User: How can a nanobody grip a site made largely of loops, where prolines and aromatic rings lie among backbone groups that need hydrogen-bond partners? The target is a C-type lectin domain-containing protein from the ananassae subgroup, possibly just one domain of it.

Target: MGKVNWHAASSKCGALGGELMVLDDYEDYLKTTMFLKSQGLLASEDWKNSLWAGIHRLGNGVDFRKSKNGEDPFLPWVPGEPNNGNPEEACVAFGNYLKTNGYIDFQCTSENPYVCQHPKIRENYLCIKREYFVETIF

Starting nanobody: EVQLVESGGGLVQPGGSLRLSCAASDYLDSLYQVGWYRQAPGKGREFVAAINYGGDTEYADSVKGRFTISRDNSKNTVYLQMNSLRAEDTAVYYCAALRIGRIFKYYWGQGTQVTVSS

Here is the predicted structure of the unmutated complex.
Amino acid sequence: MGKVNWHAASSKCGALGGELMVLDDYEDYLKTTMFLKSQGLLASEDWKNSLWAGIHRLGNGVDFRKSKNGEDPFLPWVPGEPNNGNPEEACVAFGNYLKTNGYIDFQCTSENPYVCQHPKIRENYLCIKREYFVETIF
Amino acid sequence: EVQLVESGGGLVQPGGSLRLSCAASDYLDSLYQVGWYRQAPGKGREFVAAINYGGDTEYADSVKGRFTISRDNSKNTVYLQMNSLRAEDTAVYYCAALRIGRIFKYYWGQGTQVTVSS
Repeated sequence: MGKVNWHAASSKCGALGGELMVLDDYEDYLKTTMFLKSQGLLASEDWKNSLWAGIHRLGNGVDFRKSKNGEDPFLPWVPGEPNNGNPEEACVAFGNYLKTNGYIDFQCTSENPYVCQHPKIRENYLCIKREYFVETIF
Repeated sequence: EVQLVESGGGLVQPGGSLRLSCAASDYLDSLYQVGWYRQAPGKGREFVAAINYGGDTEYADSVKGRFTISRDNSKNTVYLQMNSLRAEDTAVYYCAALRIGRIFKYYWGQGTQVTVSS
């Protein structure tokens, strides 16, 4: 699995007709977390293995927004995040910290793995299909 | 906004016991989870124990069997009973409450010092 900066990850998902992963609500958070664990994508507690998500605050430096459409996202932060100590930490990844899976803010230049999602496949609630996450693995 | 006040820290000998308290400014039933975290000097914060609104508990492997988390809704207080204390348990202990909504919001106490030394 290749590790790239946030912008490269976002561009790759877009080129494949999708977007970086975004959690819609608490139910989606639970289901997506369970799926990612079953695929071994959340086994590491190393920050460098957190998965880029389609959320950033690059627009105004303050508000975290969905990259696709600028809407307010569901934000399941891990304890102590977001960390506003470095203003360059404007991008968001999904990982594991303090025994909690959730969002973590990182420098957008950090090289992390990523997951792409497709709106049609994601709306199919009966299937955690391979197509839903087929673009997560290089 | 939720305010949390820790108490019960202090100096204790190895093998001793302490009971920490975390008093919440809001009803415990309005909080998804209340937990304890700790931070030793020069180290990162680590998870210790948590209890959710349904009474389910979780413990770090390093404290399992020695520490017990509990809650008393009538006093809006969460307790951490710490038995068989060791030098490596020395840290500032923080209480944190999680409120779930569109944003997971954590509210932190100011911390209480626990020192285990002979």

Reply: It has to cover nonpolar surface while satisfying the polar groups it buries. All structures and outcomes here are computed predictions, plausible but unconfirmed by measurement. Numbering is sequential along each chain and follows no antibody scheme.

At the start, the binder's CDR3 lies along the target loop from Asp72 to Pro79 and reaches the target's helical Tyr26 and Tyr29. Binder framework residues Tyr37, Phe47 and Trp108 together cover target Pro79, Leu98 and Lys99, while CDR1 and CDR2 add polar contacts.

User: What happens on changing the binder's leucine 31 to phenylalanine and glutamate 58 to aspartate?

Reply: Leu31 in CDR1 has no lasting contact, while Glu58 in CDR2 forms a salt bridge with target Lys99. The variant is superior by the score and becomes the reference. Phe31 also finds no partner, but Asp58 keeps the salt bridge and now rests against the lysine. The shorter acid may fit more snugly, though neither change can be credited alone.

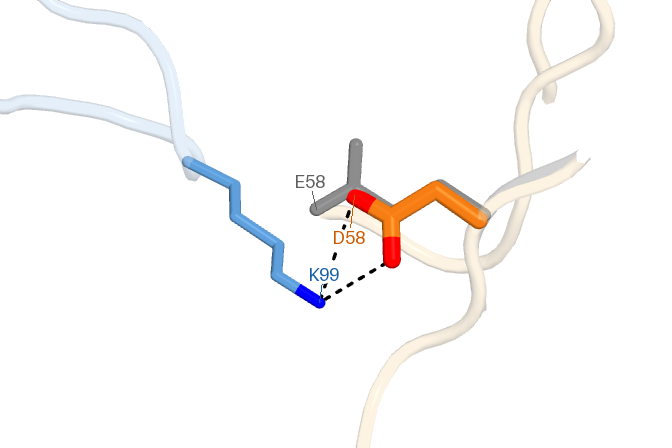
Glutamate 58 to aspartate beside target Lys99, with the old side chain gray, the new one orange and the target's residues blue. Here and below, any dashes link polar atoms that lie close in one sampled model; the text follows the consensus of the predictions, so the two can differ.

User: What about arginine 102 to glutamine with phenylalanine 104 to isoleucine?

Reply: Both CDR3 residues form backbone-to-backbone hydrogen bonds with target Leu75. Arg102 also lies against target Pro73 and bonds to its backbone, while Phe104 nestles among target Tyr26, Tyr29, Phe74 and Pro76. The pair is predicted to be severely damaging. The binder cannot be placed reliably, so its new contacts are unknown. Losing either the guanidinium group or the ring could be responsible.

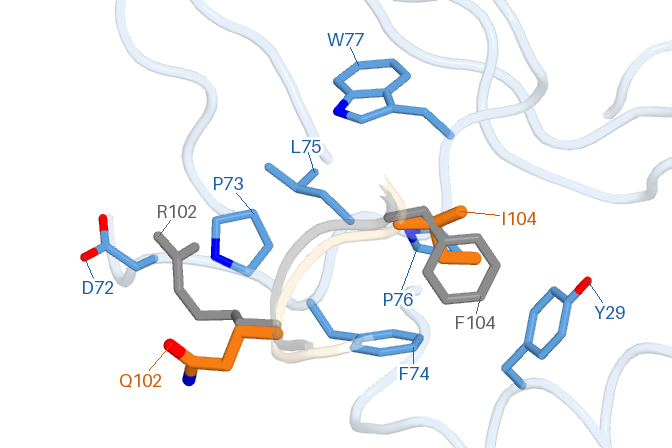
Arginine 102 to glutamine and phenylalanine 104 to isoleucine, overlaid on the reference pose near target Tyr29 and Asp72 through Trp77.

User: And tyrosine 32 to phenylalanine with isoleucine 100 to leucine?

Reply: Tyr32 in CDR1 hydrogen-bonds to target Tyr26, and Ile100 in CDR3 leans on the same residue. These changes are predicted to be neutral, so the reference stays. Leu100 maintains the packing, while Phe32, lacking the hydroxyl, only grazes the tyrosine. That suggests the hydrogen bond contributes little.

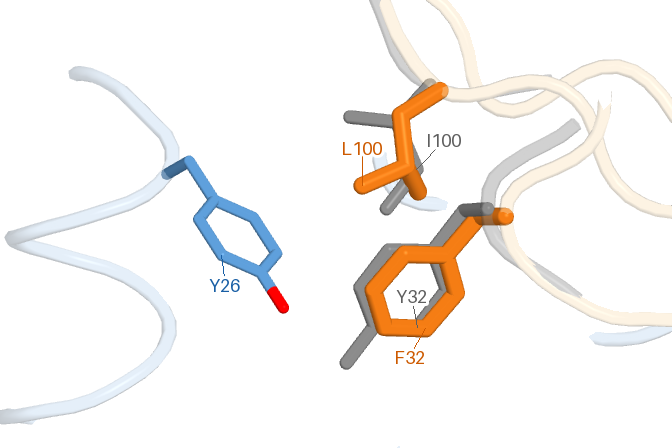
Tyrosine 32 to phenylalanine and isoleucine 100 to leucine beside target Tyr26.

User: How does tyrosine 53 to arginine fare?

Reply: Tyr53 sits in CDR2 without a consistent partner on the target. The variant is level with the reference by the score and is not kept. Arg53 finds no partner either, so its charge probably faces water.

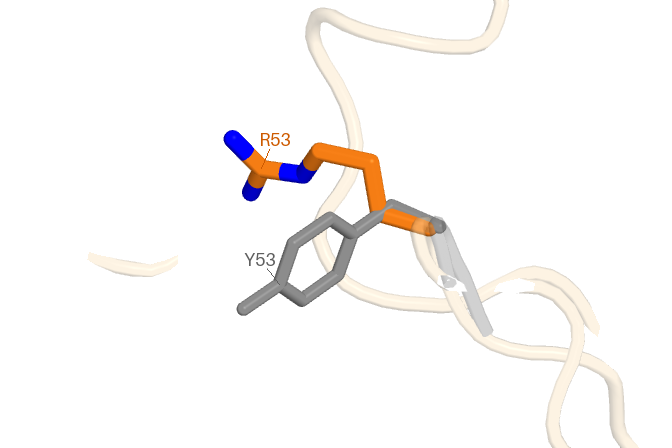
Tyrosine 53 to arginine, with no target residue close enough to draw.

User: What does phenylalanine 104 to tyrosine do?

Reply: It adds a hydroxyl to the ring that sits among target Tyr26, Tyr29, Phe74 and Pro76. By the score, the result is far inferior. No dependable binding arrangement emerges. The hydroxyl may lack room, or be stripped of water without gaining a hydrogen bond. A close fit around phenylalanine would also agree with the earlier isoleucine variant.

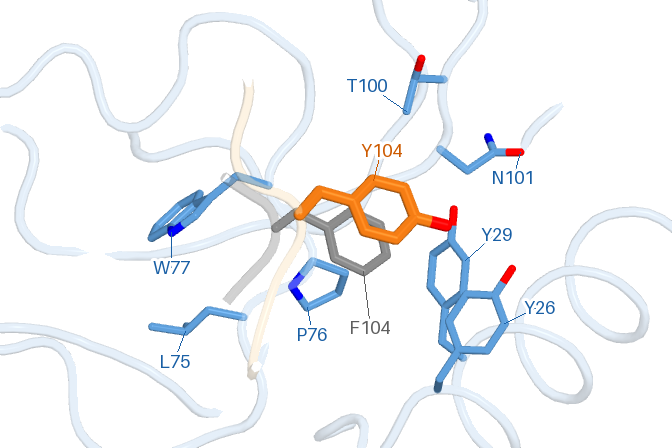
Phenylalanine 104 to tyrosine, overlaid on the reference pose among target residues including Tyr26, Tyr29, Pro76 and Trp77.

User: What if we change aspartate 58 to histidine and tyrosine 59 to isoleucine?

Reply: Both CDR2 residues engage target Lys99, Asp58 through packing and a salt bridge, Tyr59 through a hydrogen bond from its backbone. This combination is predicted to be strongly deleterious. Neither replacement holds on to the target, and binder Tyr37 loses its contact with target Pro79. Removing the negative charge opposite the lysine is a plausible cause, but the isoleucine may contribute.

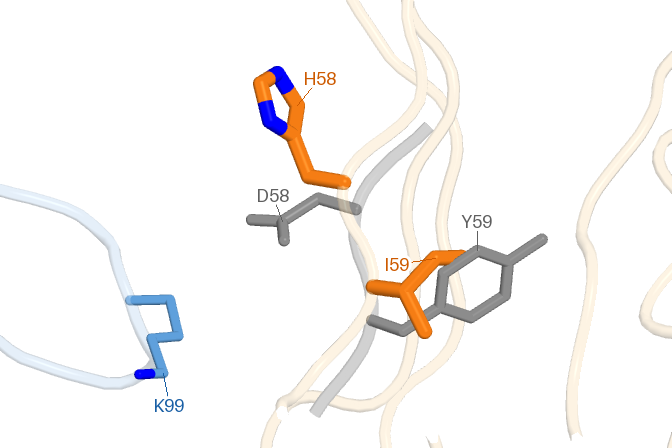
Aspartate 58 to histidine and tyrosine 59 to isoleucine near target Lys99.

User: And tyrosine 59 to histidine alone?

Reply: Tyr59 reaches target Lys99 through its backbone. Histidine is predicted to be tolerated, with no gain to carry forward. His59 only brushes the lysine, and binder Asp58 stops packing against it, though the salt bridge survives. Together with the preceding variant, this suggests that the charge pair matters more than the contacts around it.

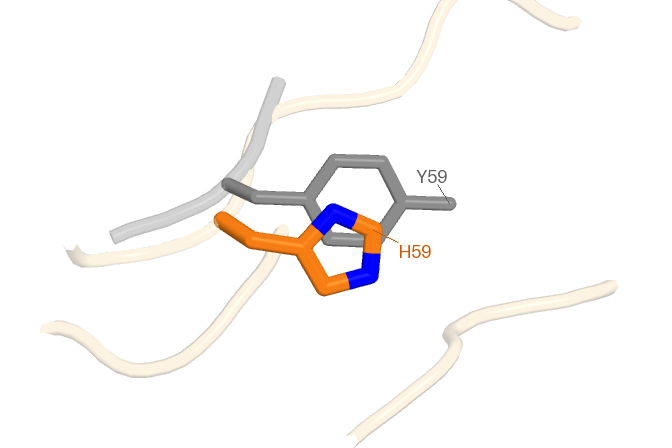
Tyrosine 59 to histidine, with no target residue near enough to show.

User: What comes of arginine 102 to isoleucine?

Reply: Arg102 rests on target Pro73, hydrogen-bonds to that residue's backbone and pairs its own backbone with target Leu75. The change is predicted to be highly damaging. The binder has no trustworthy placement, even with Phe104 intact. Isoleucine's side chain cannot donate a hydrogen bond, and the glutamine tried earlier is shorter than arginine and uncharged, so reach and strong hydrogen bonding may both be needed.

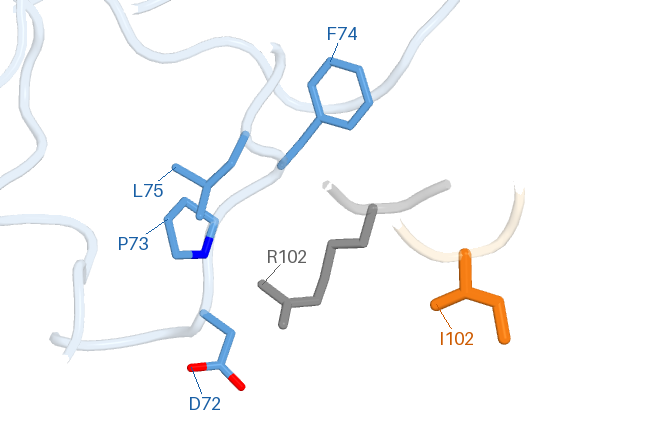
Arginine 102 to isoleucine, overlaid on the reference pose beside target Asp72, Pro73, Phe74 and Leu75.

User: How about tyrosine 106 to tryptophan?

Reply: Tyr106 in CDR3 lies against target Val78 and Pro79. Tryptophan is predicted to be beneficial, and this variant becomes the reference, carrying Phe31 and Asp58 with it. Trp106 preserves both contacts and adds a hydrogen bond to the backbone of target Trp77. The indole probably suits this spot because it combines a broad nonpolar face with an NH that can donate to a carbonyl.

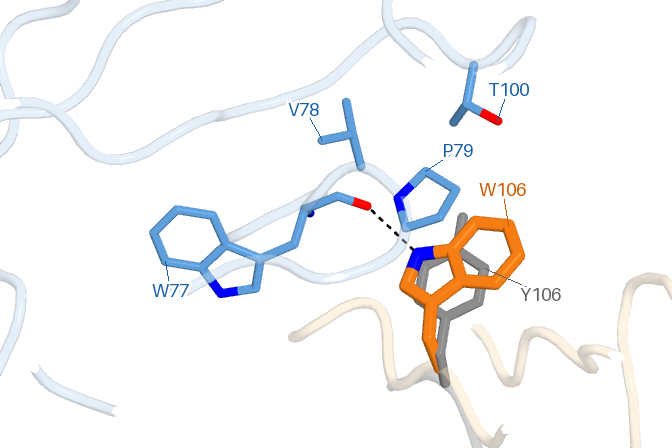
Tyrosine 106 to tryptophan beside target Trp77, Val78, Pro79 and Thr100.

User: What follows from tyrosine 32 to glutamate with isoleucine 100 to valine?

Reply: In this reference, Tyr32 only skims target Tyr26, while Ile100 packs against it. The score is essentially unchanged, and so the reference holds. Glu32 hydrogen-bonds to that tyrosine and lies against it, Val100 keeps its contact, and binder Trp106 gains one with target Thr100. The added contacts do not explain the flat result, though the cost of drawing glutamate out of water might offset them.

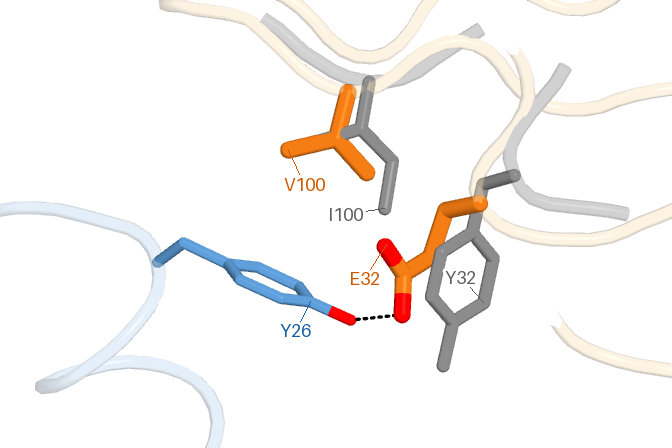
Tyrosine 32 to glutamate and isoleucine 100 to valine around target Tyr26.

User: And isoleucine 103 to valine?

Reply: Ile103 in CDR3 rests on target Leu75. Shortening it is predicted to be neutral, and the change is not adopted. Val103 reaches the same leucine, so the extra carbon appears dispensable.

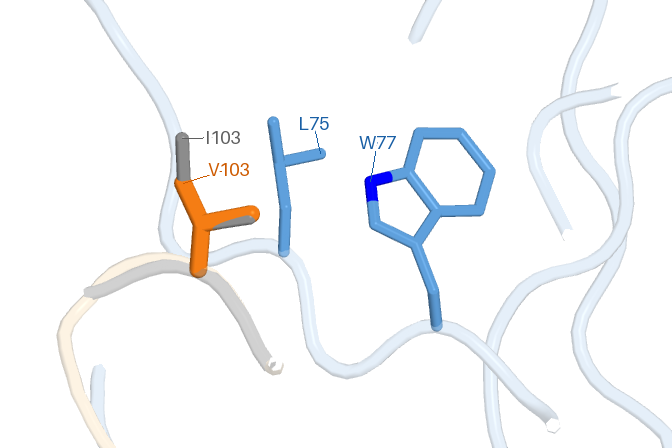
Isoleucine 103 to valine beside target Leu75 and Trp77.

User: What does isoleucine 100 to valine do by itself?

Reply: Ile100 sits against target Tyr26. Valine is predicted to be tolerated, leaving the reference in place. It retains that contact, as leucine does, which suggests that several medium-sized aliphatic shapes suit the ring.

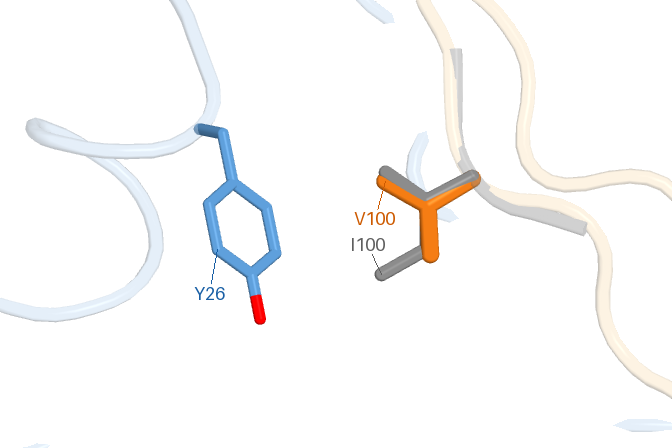
Isoleucine 100 to valine next to target Tyr26.

User: What about combining isoleucine 100 to valine and isoleucine 103 to valine?

Reply: The isoleucines touch target Tyr26 and Leu75, respectively. The double variant is comparable by the score and does not replace the reference. Both contacts persist, so trimming the two together seems to expose no hidden cost.

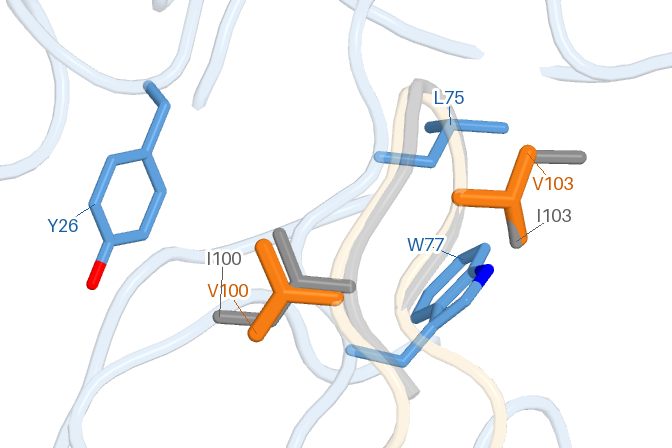
Isoleucines 100 and 103 to valine near target Tyr26, Leu75 and Trp77.

User: How does tryptophan 106 to glycine fare?

Reply: Trp106 covers target Val78 and Pro79 and bonds to the backbone of target Trp77. Glycine is predicted to be severely deleterious. The binding geometry becomes too uncertain to assign contacts. Deleting the ring presumably removes the packing that both tyrosine and tryptophan supply, along with the indole's hydrogen bond, and may loosen CDR3.

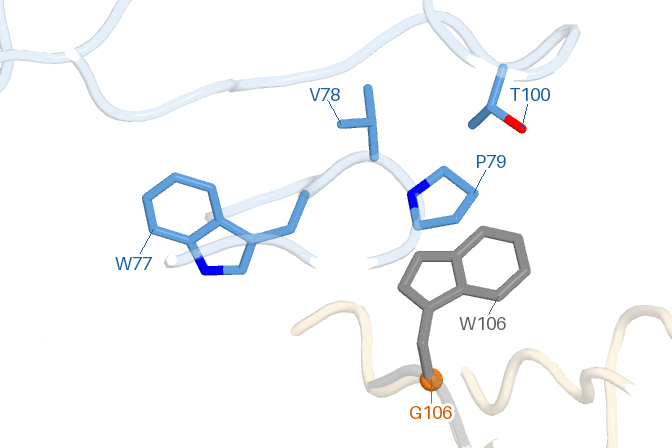
Tryptophan 106 to glycine, overlaid on the reference pose by target Trp77, Val78, Pro79 and Thr100.

User: And glycine 101 to serine?

Reply: Gly101 in CDR3 makes only glancing contact with target Phe74. The variant is inferior by the score and is set aside. Ser101 has no stable contact, but so small a difference hardly explains the decline. Glycine may allow a backbone turn that serine adopts less easily.

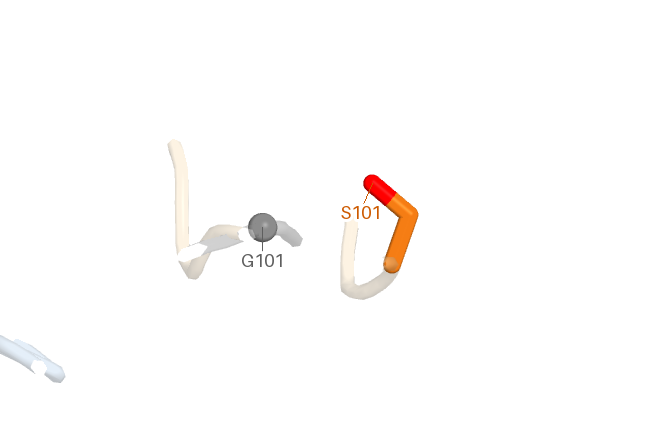
Glycine 101 to serine, with no target residue within drawing range.

User: What about asparagine 52 to tyrosine with isoleucine 103 to valine?

Reply: Asn52 in CDR2 has no regular contact, while Ile103 meets target Leu75. Together the changes are predicted to be neutral, and neither is retained. Val103 again keeps the packing, and Tyr52 gains no partner, so its ring probably lies outside the interface.

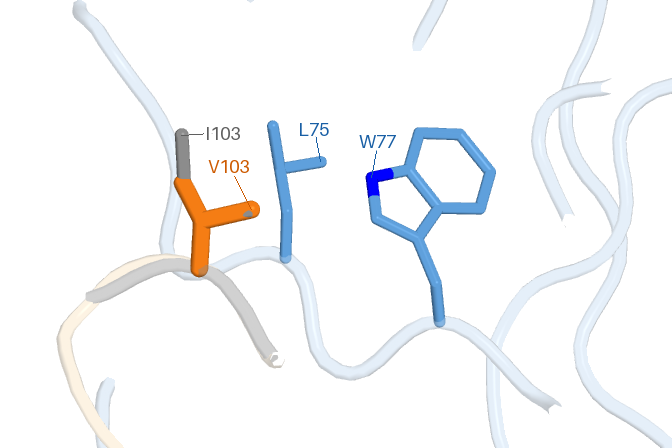
Isoleucine 103 to valine near target Leu75 and Trp77.

User: What happens with aspartate 29 to serine?

Reply: Asp29 in CDR1 makes no sustained contact with the target. The variant scores about the same as the reference, which stands. Ser29 is equally unengaged, suggesting that this charge matters little to the interface.

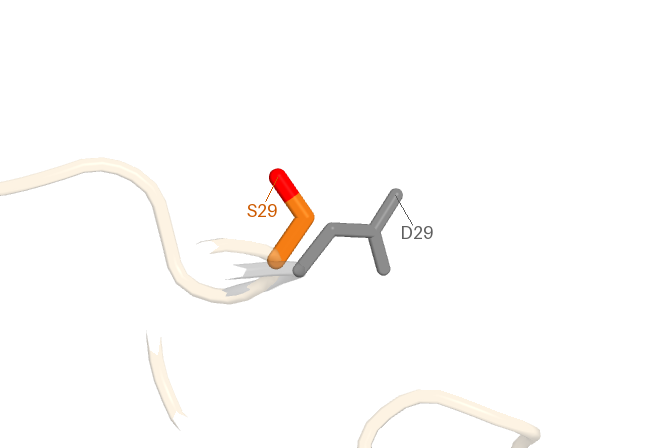
Aspartate 29 to serine, with no target residue close enough to appear.

User: Which design is best overall?

Reply: It combines leucine 31 to phenylalanine, glutamate 58 to aspartate and tyrosine 106 to tryptophan. It is superior to the start by the score, and its interface is predicted with moderate confidence.

Final nanobody: EVQLVESGGGLVQPGGSLRLSCAASDYLDSFYQVGWYRQAPGKGREFVAAINYGGDTDYADSVKGRFTISRDNSKNTVYLQMNSLRAEDTAVYYCAALRIGRIFKWYWGQGTQVTVSS

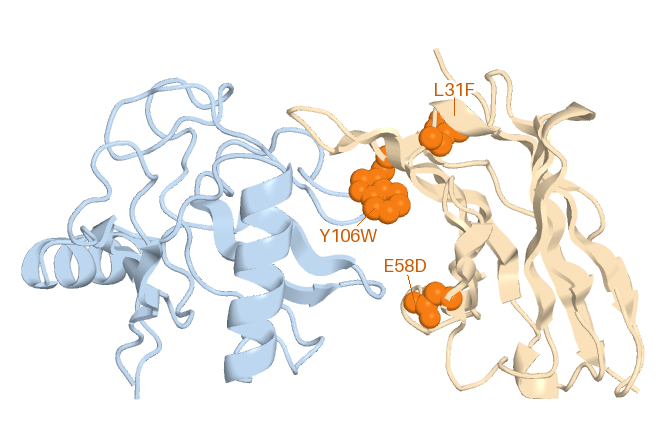
The whole final complex, with the target pale blue, the binder pale orange and side chains that differ from the start as orange spheres.

User: What does this target want from a binder?

Reply: The predictions favor a CDR3 that pairs its backbone with target Leu75 and presents three particular side chains. Arginine at 102 bonds to the backbone of target Pro73. Phenylalanine at 104 fits among target Tyr26, Tyr29, Phe74, Pro76 and, in the final design, Trp77. An aromatic ring at 106 covers target Val78 and Pro79, with tryptophan preferred, probably for its extra hydrogen bond.

Outside CDR3, they favor an acid at binder position 58 facing target Lys99, though that evidence comes only from paired changes. The binder's framework aromatics Tyr37, Phe47 and Trp108 supply further packing, but no variant tests them. Its positions 100 and 103 accept isoleucine or valine, and the substitutions tried at 29, 32, 52 and 53 make little difference.

The predictions argue against replacing the binder's Arg102, adding even a hydroxyl to Phe104, removing the ring at 106, giving Gly101 a side chain, or leaving target Lys99 without an acidic partner.